The chemical problem here is a helical surface where greasy side chains sit among small hydroxyls and charges of both signs. A binder has to cover the greasy parts without leaving a buried polar group short of a partner. The target is an Hpt domain-containing protein from Cryobacterium, and the binder is a nanobody, numbered sequentially along its chain. Every complex below is a model, so the structures and the binding outcomes are both computed, with nothing measured.

Target: MSSLVDPATLQRLRRDLGGDVAIQNRFVNDFLDLWHNRELRLCRALATADLEDADIVLLSIRSSSQMLGAVRLENTAGLLHRTLKDQDLPGCRQQLPRLAAVATDTCLALSRYIAR

Starting nanobody: QVQLQESGGGLVQAGGSLRLSCTVSGRIDDNAQLGWFRQAAGKGREFVAAMIWRYGITYHTDSVKGRFTISKDSAKNTMYLQMNSLKPEDTAVYYCAHRVDYGLNDPESKYRNWGQGTQVTVSS

Predicted starting complex, target first:
Amino acid sequence: MSSLVDPATLQRLRRDLGGDVAIQNRFVNDFLDLWHNRELRLCRALATADLEDADIVLLSIRSSSQMLGAVRLENTAGLLHRTLKDQDLPGCRQQLPRLAAVATDTCLALSRYIAR
Amino acid sequence: QVQLQESGGGLVQAGGSLRLSCTVSGRIDDNAQLGWFRQAAGKGREFVAAMIWRYGITYHTDSVKGRFTISKDSAKNTMYLQMNSLKPEDTAVYYCAHRVDYGLNDPESKYRNWGQGTQVTVSS
């Protein structure tokens, strides 16, 4: 199984932040703390056909995943986001279980990163 | 919808200081990023500094590093740009901008909402 989180990206983030591990850990902890609410917000937006709110949530998921090297989550959210831009709400809803599963694994991997 | 209003521009002598303000109306999402850009006459718009709003994490272009500091007042929904040791080449219209996501090496095309700009003129 490939890494869910790219260590080189995390090293690059730390370098871009001037080597400050505490700031990097803030990014990771905030990602973990926000995930549950992001998932609920996305589910609600798709269930109520709120395309604008779904767009905002997906942008947030993609940017935070890219920053932390969560490549699989970034790609999975990207696919869902492209489906949203085609205004295919049933297709978006069909992708939610895979997004949630990838996100669960991603959050676990990030939790282990900051616990060491 | 986010709306942005800059203030604090003006005329200042080289070596002087100015503080620009960008007041944001509307909701600022968790991962929102606010940035400062500037455009000198006859040139393209260039990135100056940005802040990831929730975390207060900032970064600056190399040419202003050590001279400019970006900060915020969350209670006032306001971002600031403190500009010290100003040089004539800092003369430009300064814009604040908002995006709903973030990134450290940002093209301006990522920013969806822009203020009208405030003129900063640094005399020699």

At the start, the nanobody's CDR1 faces target R38, R41 and S60, and CDR2 lies over I23, F27 and D30. CDR3 reaches D16, F27, D55, L59, S63, S64 and M67. Each variant changes the nanobody and is compared with the incumbent, meaning the best design so far.

D101->E is likely a setback for binding. Binder D101, in CDR3, rests against target L59 and S63, whereas the glutamate variant cannot be placed on the target with confidence. The charge is unchanged, so the extra methylene may simply be too much for this spot.

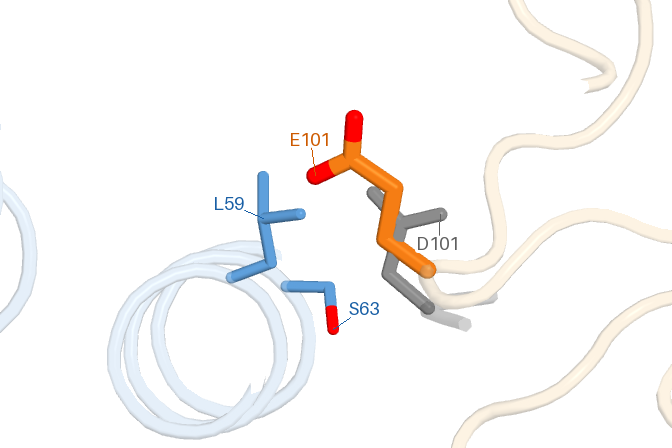
D101->E near target L59 and S63, with the old side chain gray, the new one orange and target residues blue. Throughout, dashed lines are the polar contacts of just the one model drawn; some don't hold up in repeat predictions, and the text doesn't count them.

N31->R, when placed in the incumbent, shifts predicted binding sharply for the worse. Binder N31, in CDR1, hydrogen bonds to target R38 and sits against S60. Arginine yields no dependable complex, plausibly because it brings a long, positive side chain up to another arginine.

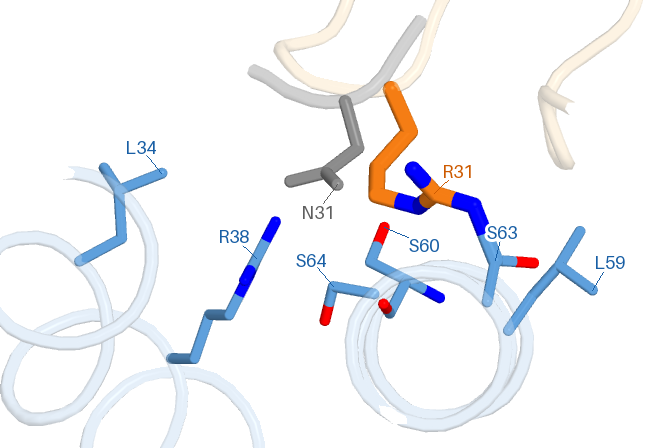
N31->R with target L34, R38, L59, S60, S63 and S64.

Once K110->L is made, the binder is expected to grip more loosely than the incumbent does. Binder K110, in CDR3, has no consistent contact with the target, yet the leucine variant's placement is uncertain. The contacts don't explain this one.

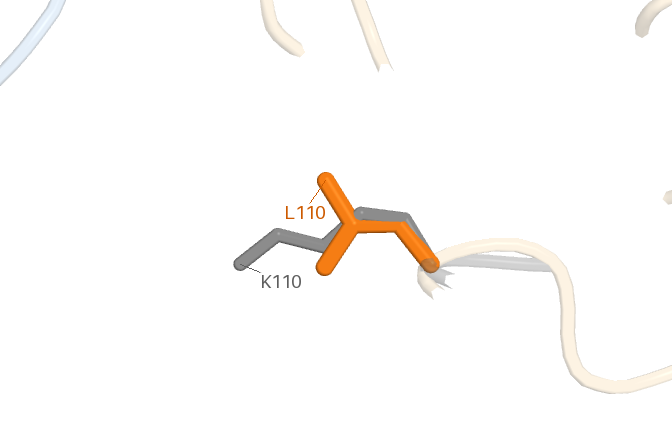
K110->L laid onto the earlier design's pose, with no target residue close enough to draw.

L104->A is computed to be unfavorable for binding. Binder L104, in CDR3, lies against target D16 and M67, and with alanine the model settles on no reliable arrangement. A lone methyl probably cannot cover the methionine as leucine does.

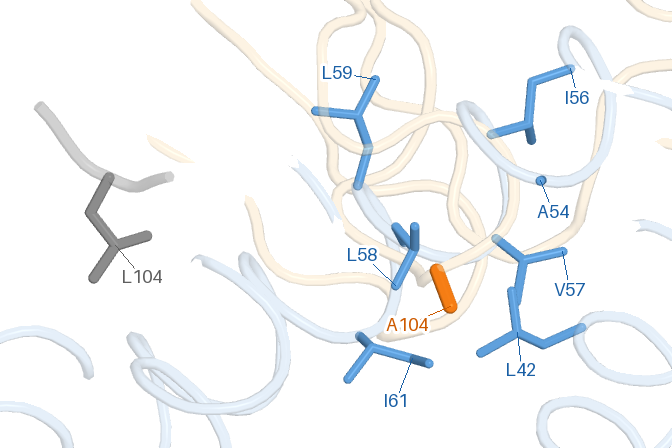
L104->A laid onto the earlier design's pose, with target residues including I56, L58 and L59.

L104->Y is likely a wash. Tyrosine keeps leucine's contacts with target D16 and M67. Elsewhere, binder I57 picks up target L17, while binder D29 loses its salt bridge to R41 and binder I52 comes off F27. A ring evidently fits, though gains and losses may cancel. The starting design remains the incumbent.

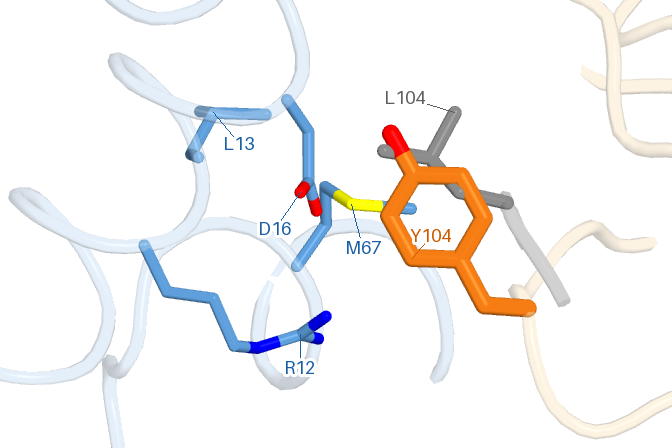
L104->Y with target R12, L13, D16 and M67.

D29->Y, when placed in the incumbent, shifts predicted binding favorably. This CDR1 position gives up its salt bridge with target R41 and lays a ring against target I56. An exposed ion pair competes with water and is often worth little, so covering a hydrophobic side chain may be the better trade. Y29 is carried forward.

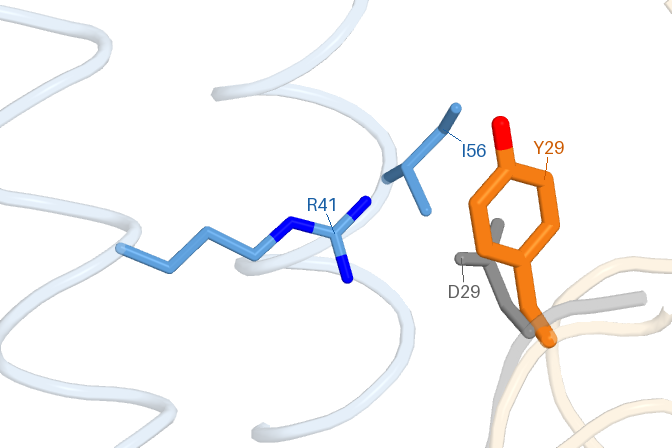
D29->Y with target R41 and I56.

Once N31->T is made, the modelled grip is much looser than the incumbent's. In the incumbent, binder N31 hydrogen bonds to target R38 and to the backbone of S60, which it also nestles against. Threonine leaves the docking unresolved. It is polar, but its shorter, branched side chain probably cannot span the same partners.

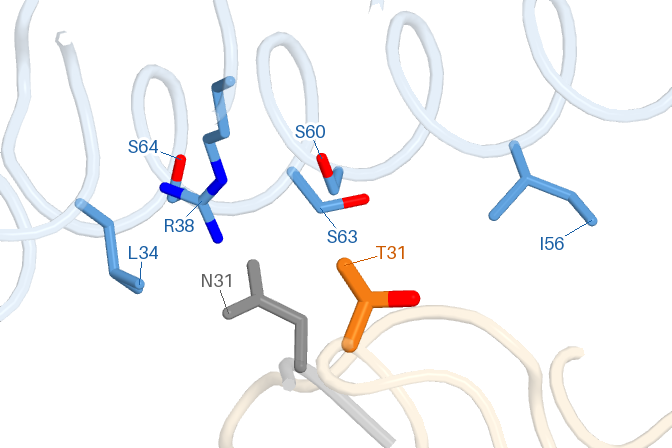
N31->T with target L34, R38, I56, S60, S63 and S64.

R54->L is predicted to be strongly unfavorable for binding. Binder R54, in CDR2, lies against target D30 and forms a salt bridge with it, despite the like charge of target R26 nearby. Leucine gives no trustworthy complex. Any relief from repulsion seems to matter less than leaving the aspartate without its counter-charge.

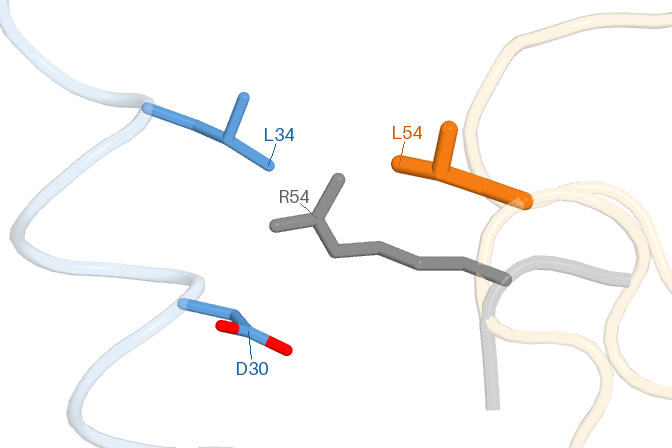
R54->L with target D30 and L34.

Y102->K is likely a major setback. Binder Y102, in CDR3, spreads across target F27, S64 and M67, while the lysine variant finds no convincing position. Replacing a broad ring with a thin, charged chain is presumably costly on so hydrophobic a patch.

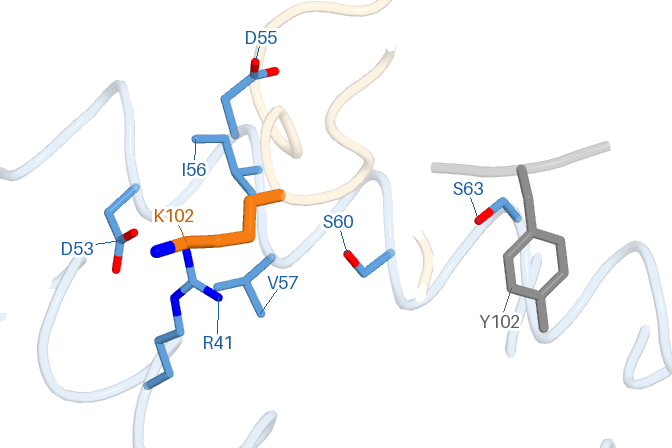
Y102->K laid onto the earlier design's pose, with target residues including D55, I56, S60 and S63.

D30->E, when placed in the incumbent, leaves predicted binding about where it was. The binder's own D30, in CDR1, only grazes target L34 and R38, and the longer glutamate forms a salt bridge with R38. The new pair may just repay the cost of desolvating and ordering a flexible side chain. The incumbent keeps aspartate.

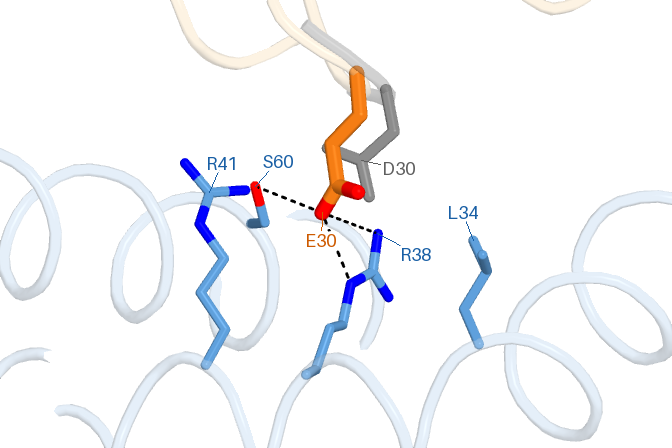
Binder D30->E with target L34, R38, R41 and S60.

Once N31->L is made, the binder is predicted to hold on far more loosely than the incumbent. Asparagine's hydrogen bonds to target R38 and the S60 backbone give way to an ill-defined complex. Leucine is similar in shape but cannot hydrogen bond through its side chain, which suggests that filling the space is not enough.

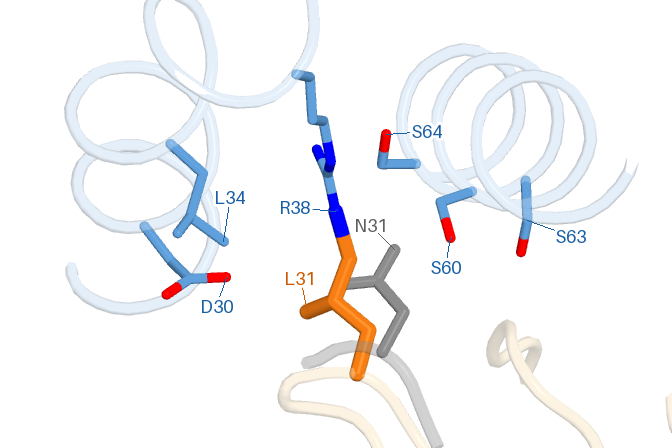
N31->L with target D30, L34, R38, S60, S63 and S64.

N31->Q is unfavorable for modelled binding. Glutamine retains the amide that asparagine offers to target R38 and S60, yet it has no secure placement. The loss is milder than with arginine, threonine or leucine, so the amide may count for something even at the wrong distance from the backbone.

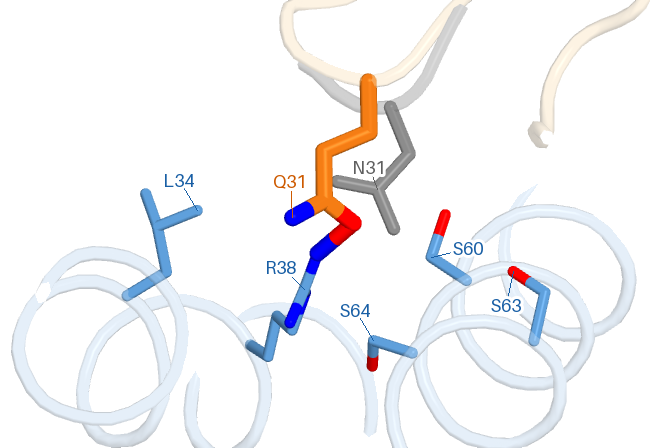
N31->Q with target L34, R38, S60, S63 and S64.

N31->Y is likely a severe setback. Where asparagine tucks in by target R38 and S60, tyrosine produces no credible binding geometry. Its ring is probably too bulky, and its hydroxyl too far out to replace the amide.

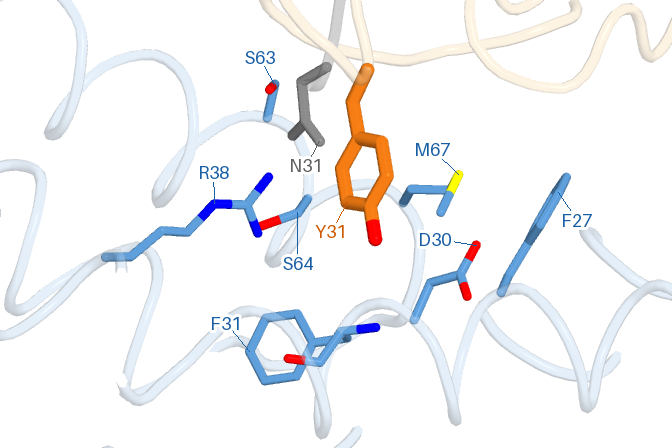
N31->Y with target residues including F27, R38, S63, S64 and M67.

L104->F, when placed in the incumbent, moves predicted binding in a favorable direction. In this background leucine only brushes target D16 and M67, whereas phenylalanine sits properly against M67. Aromatic faces pair well with methionine, which may explain the gain. Tyrosine's neutral result could reflect its hydroxyl, but it was tried without Y29, so the comparison is imperfect. F104 joins Y29 in the incumbent.

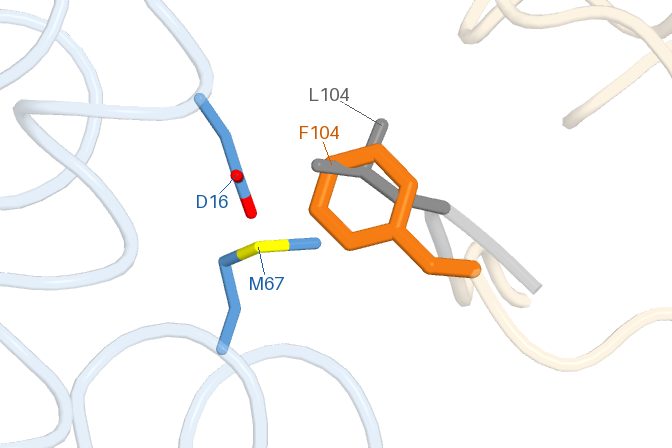
L104->F with target D16 and M67.

Once D101->T is made, the expected grip is far weaker than the incumbent's. Binder D101 here leans on target L59, and the threonine variant cannot be positioned reliably. Contact with a leucine doesn't explain a preference for aspartate. Since glutamate also loses ground, aspartate's particular shape may help hold the CDR3 loop.

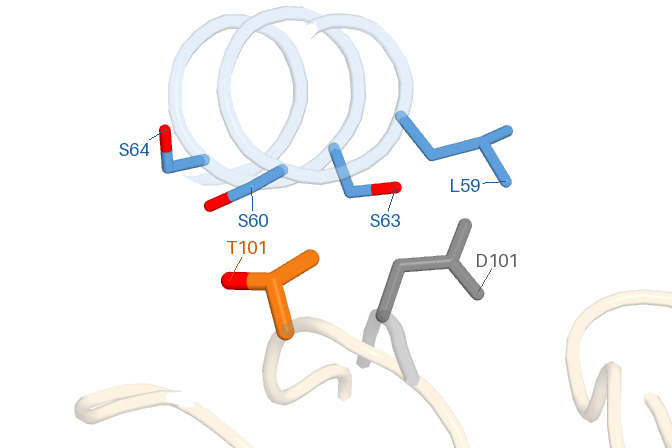
D101->T with target L59, S60, S63 and S64.

I57->V is computed to be strongly favorable for binding. Binder I57, in CDR2, touches target L17 and F27. Valine keeps only L17, while binder F104 gains contact with target D16. Trimming a carbon may let the loops seat more comfortably, although the contacts alone don't account for so large a gain. V57 is carried forward with Y29 and F104.

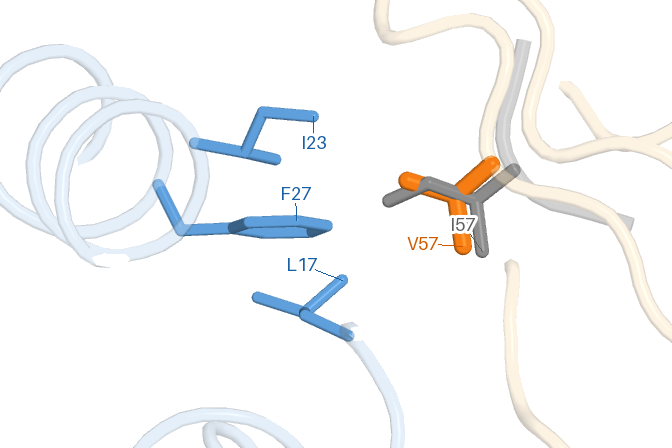
I57->V with target L17, I23 and F27.

Y102->M is likely a large setback. Methionine keeps tyrosine's contacts with target F27, S64 and M67 but drops S63. Binder N31 also loses its packing on S60 and its hydrogen bond to S63, and binder D101 slides from L59 to S63. Taken with the lysine result, this suggests that the rigid ring braces the surrounding interface in a way that a flexible chain, even a hydrophobic one, cannot.

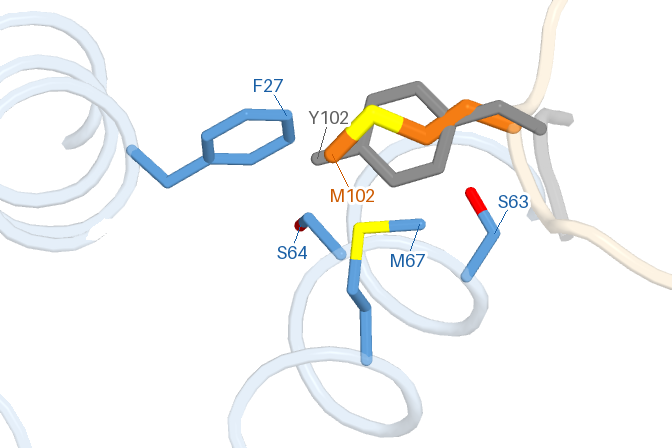
Y102->M with target F27, S63, S64 and M67.

R54->N, when placed in the incumbent, shifts predicted binding heavily for the worse. Arginine's salt bridge to target D30 is no longer possible, and the complex becomes uncertain. Polar asparagine suffers as leucine does, pointing to a need for arginine's charge, its reach or both.

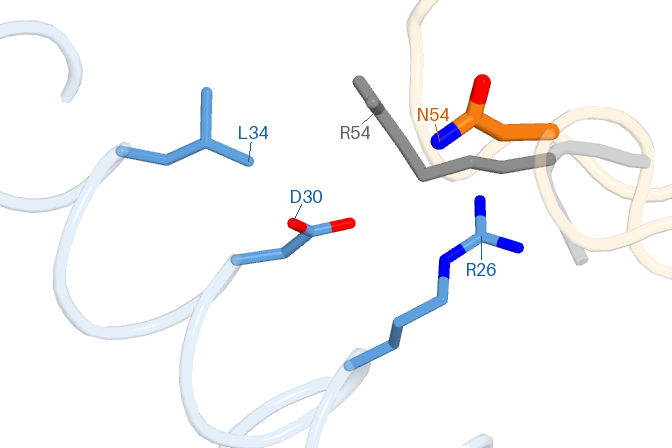
R54->N with target R26, D30 and L34.

Once F104->V is made, the binder is predicted to grip much more loosely than the incumbent. Phenylalanine lies against target D16 and M67, while valine scarcely reaches M67. As with alanine, the side chain appears too short for this patch.

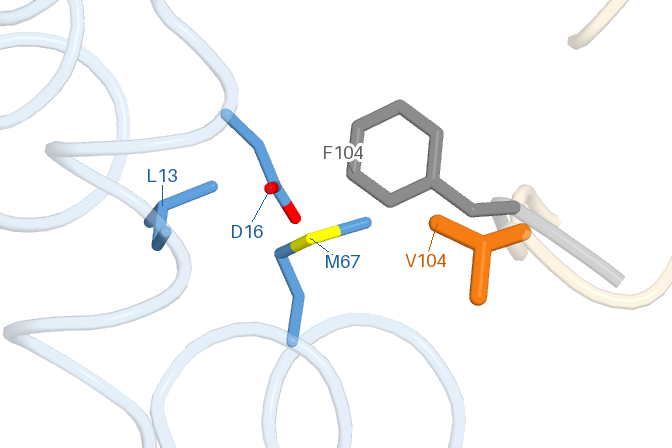
F104->V with target L13, D16 and M67.

The best design overall is D29->Y + I57->V + L104->F. It is predicted to bind far better than the start, and its interface is modelled with confidence.

Final nanobody: QVQLQESGGGLVQAGGSLRLSCTVSGRIYDNAQLGWFRQAAGKGREFVAAMIWRYGVTYHTDSVKGRFTISKDSAKNTMYLQMNSLKPEDTAVYYCAHRVDYGFNDPESKYRNWGQGTQVTVSS

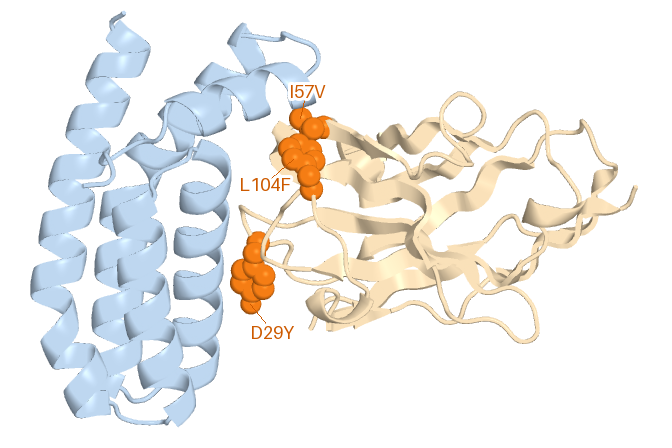
The whole final complex, with the target pale blue, the binder pale orange and side chains that differ from the start as orange spheres.

The predictions favor aromatic cover on this target's hydrophobic patches: binder Y102 over target F27, S63, S64 and M67, F104 against D16 and M67, and Y29 on I56. Beside target L17, they prefer the smaller valine to isoleucine at binder position 57. The favored polar anchors are binder N31, hydrogen bonding to target R38, S63 and the S60 backbone, and binder R54, pairing with target D30. Binder D101, next to L59, and K110 are best left alone, for less obvious reasons. Binder Y55 on target R26, F27 and D30, V100 on L59 and R112 on D55 also contribute contacts, but are untested.

The models argue against flexible chains at binder position 102, short ones at 104, neutral ones at 54 and every replacement tried at 31. They also caution against prizing every salt bridge. The one from binder position 29 to target R41 is profitably traded for packing, and lengthening binder position 30 to pair with R38 brings no predicted gain.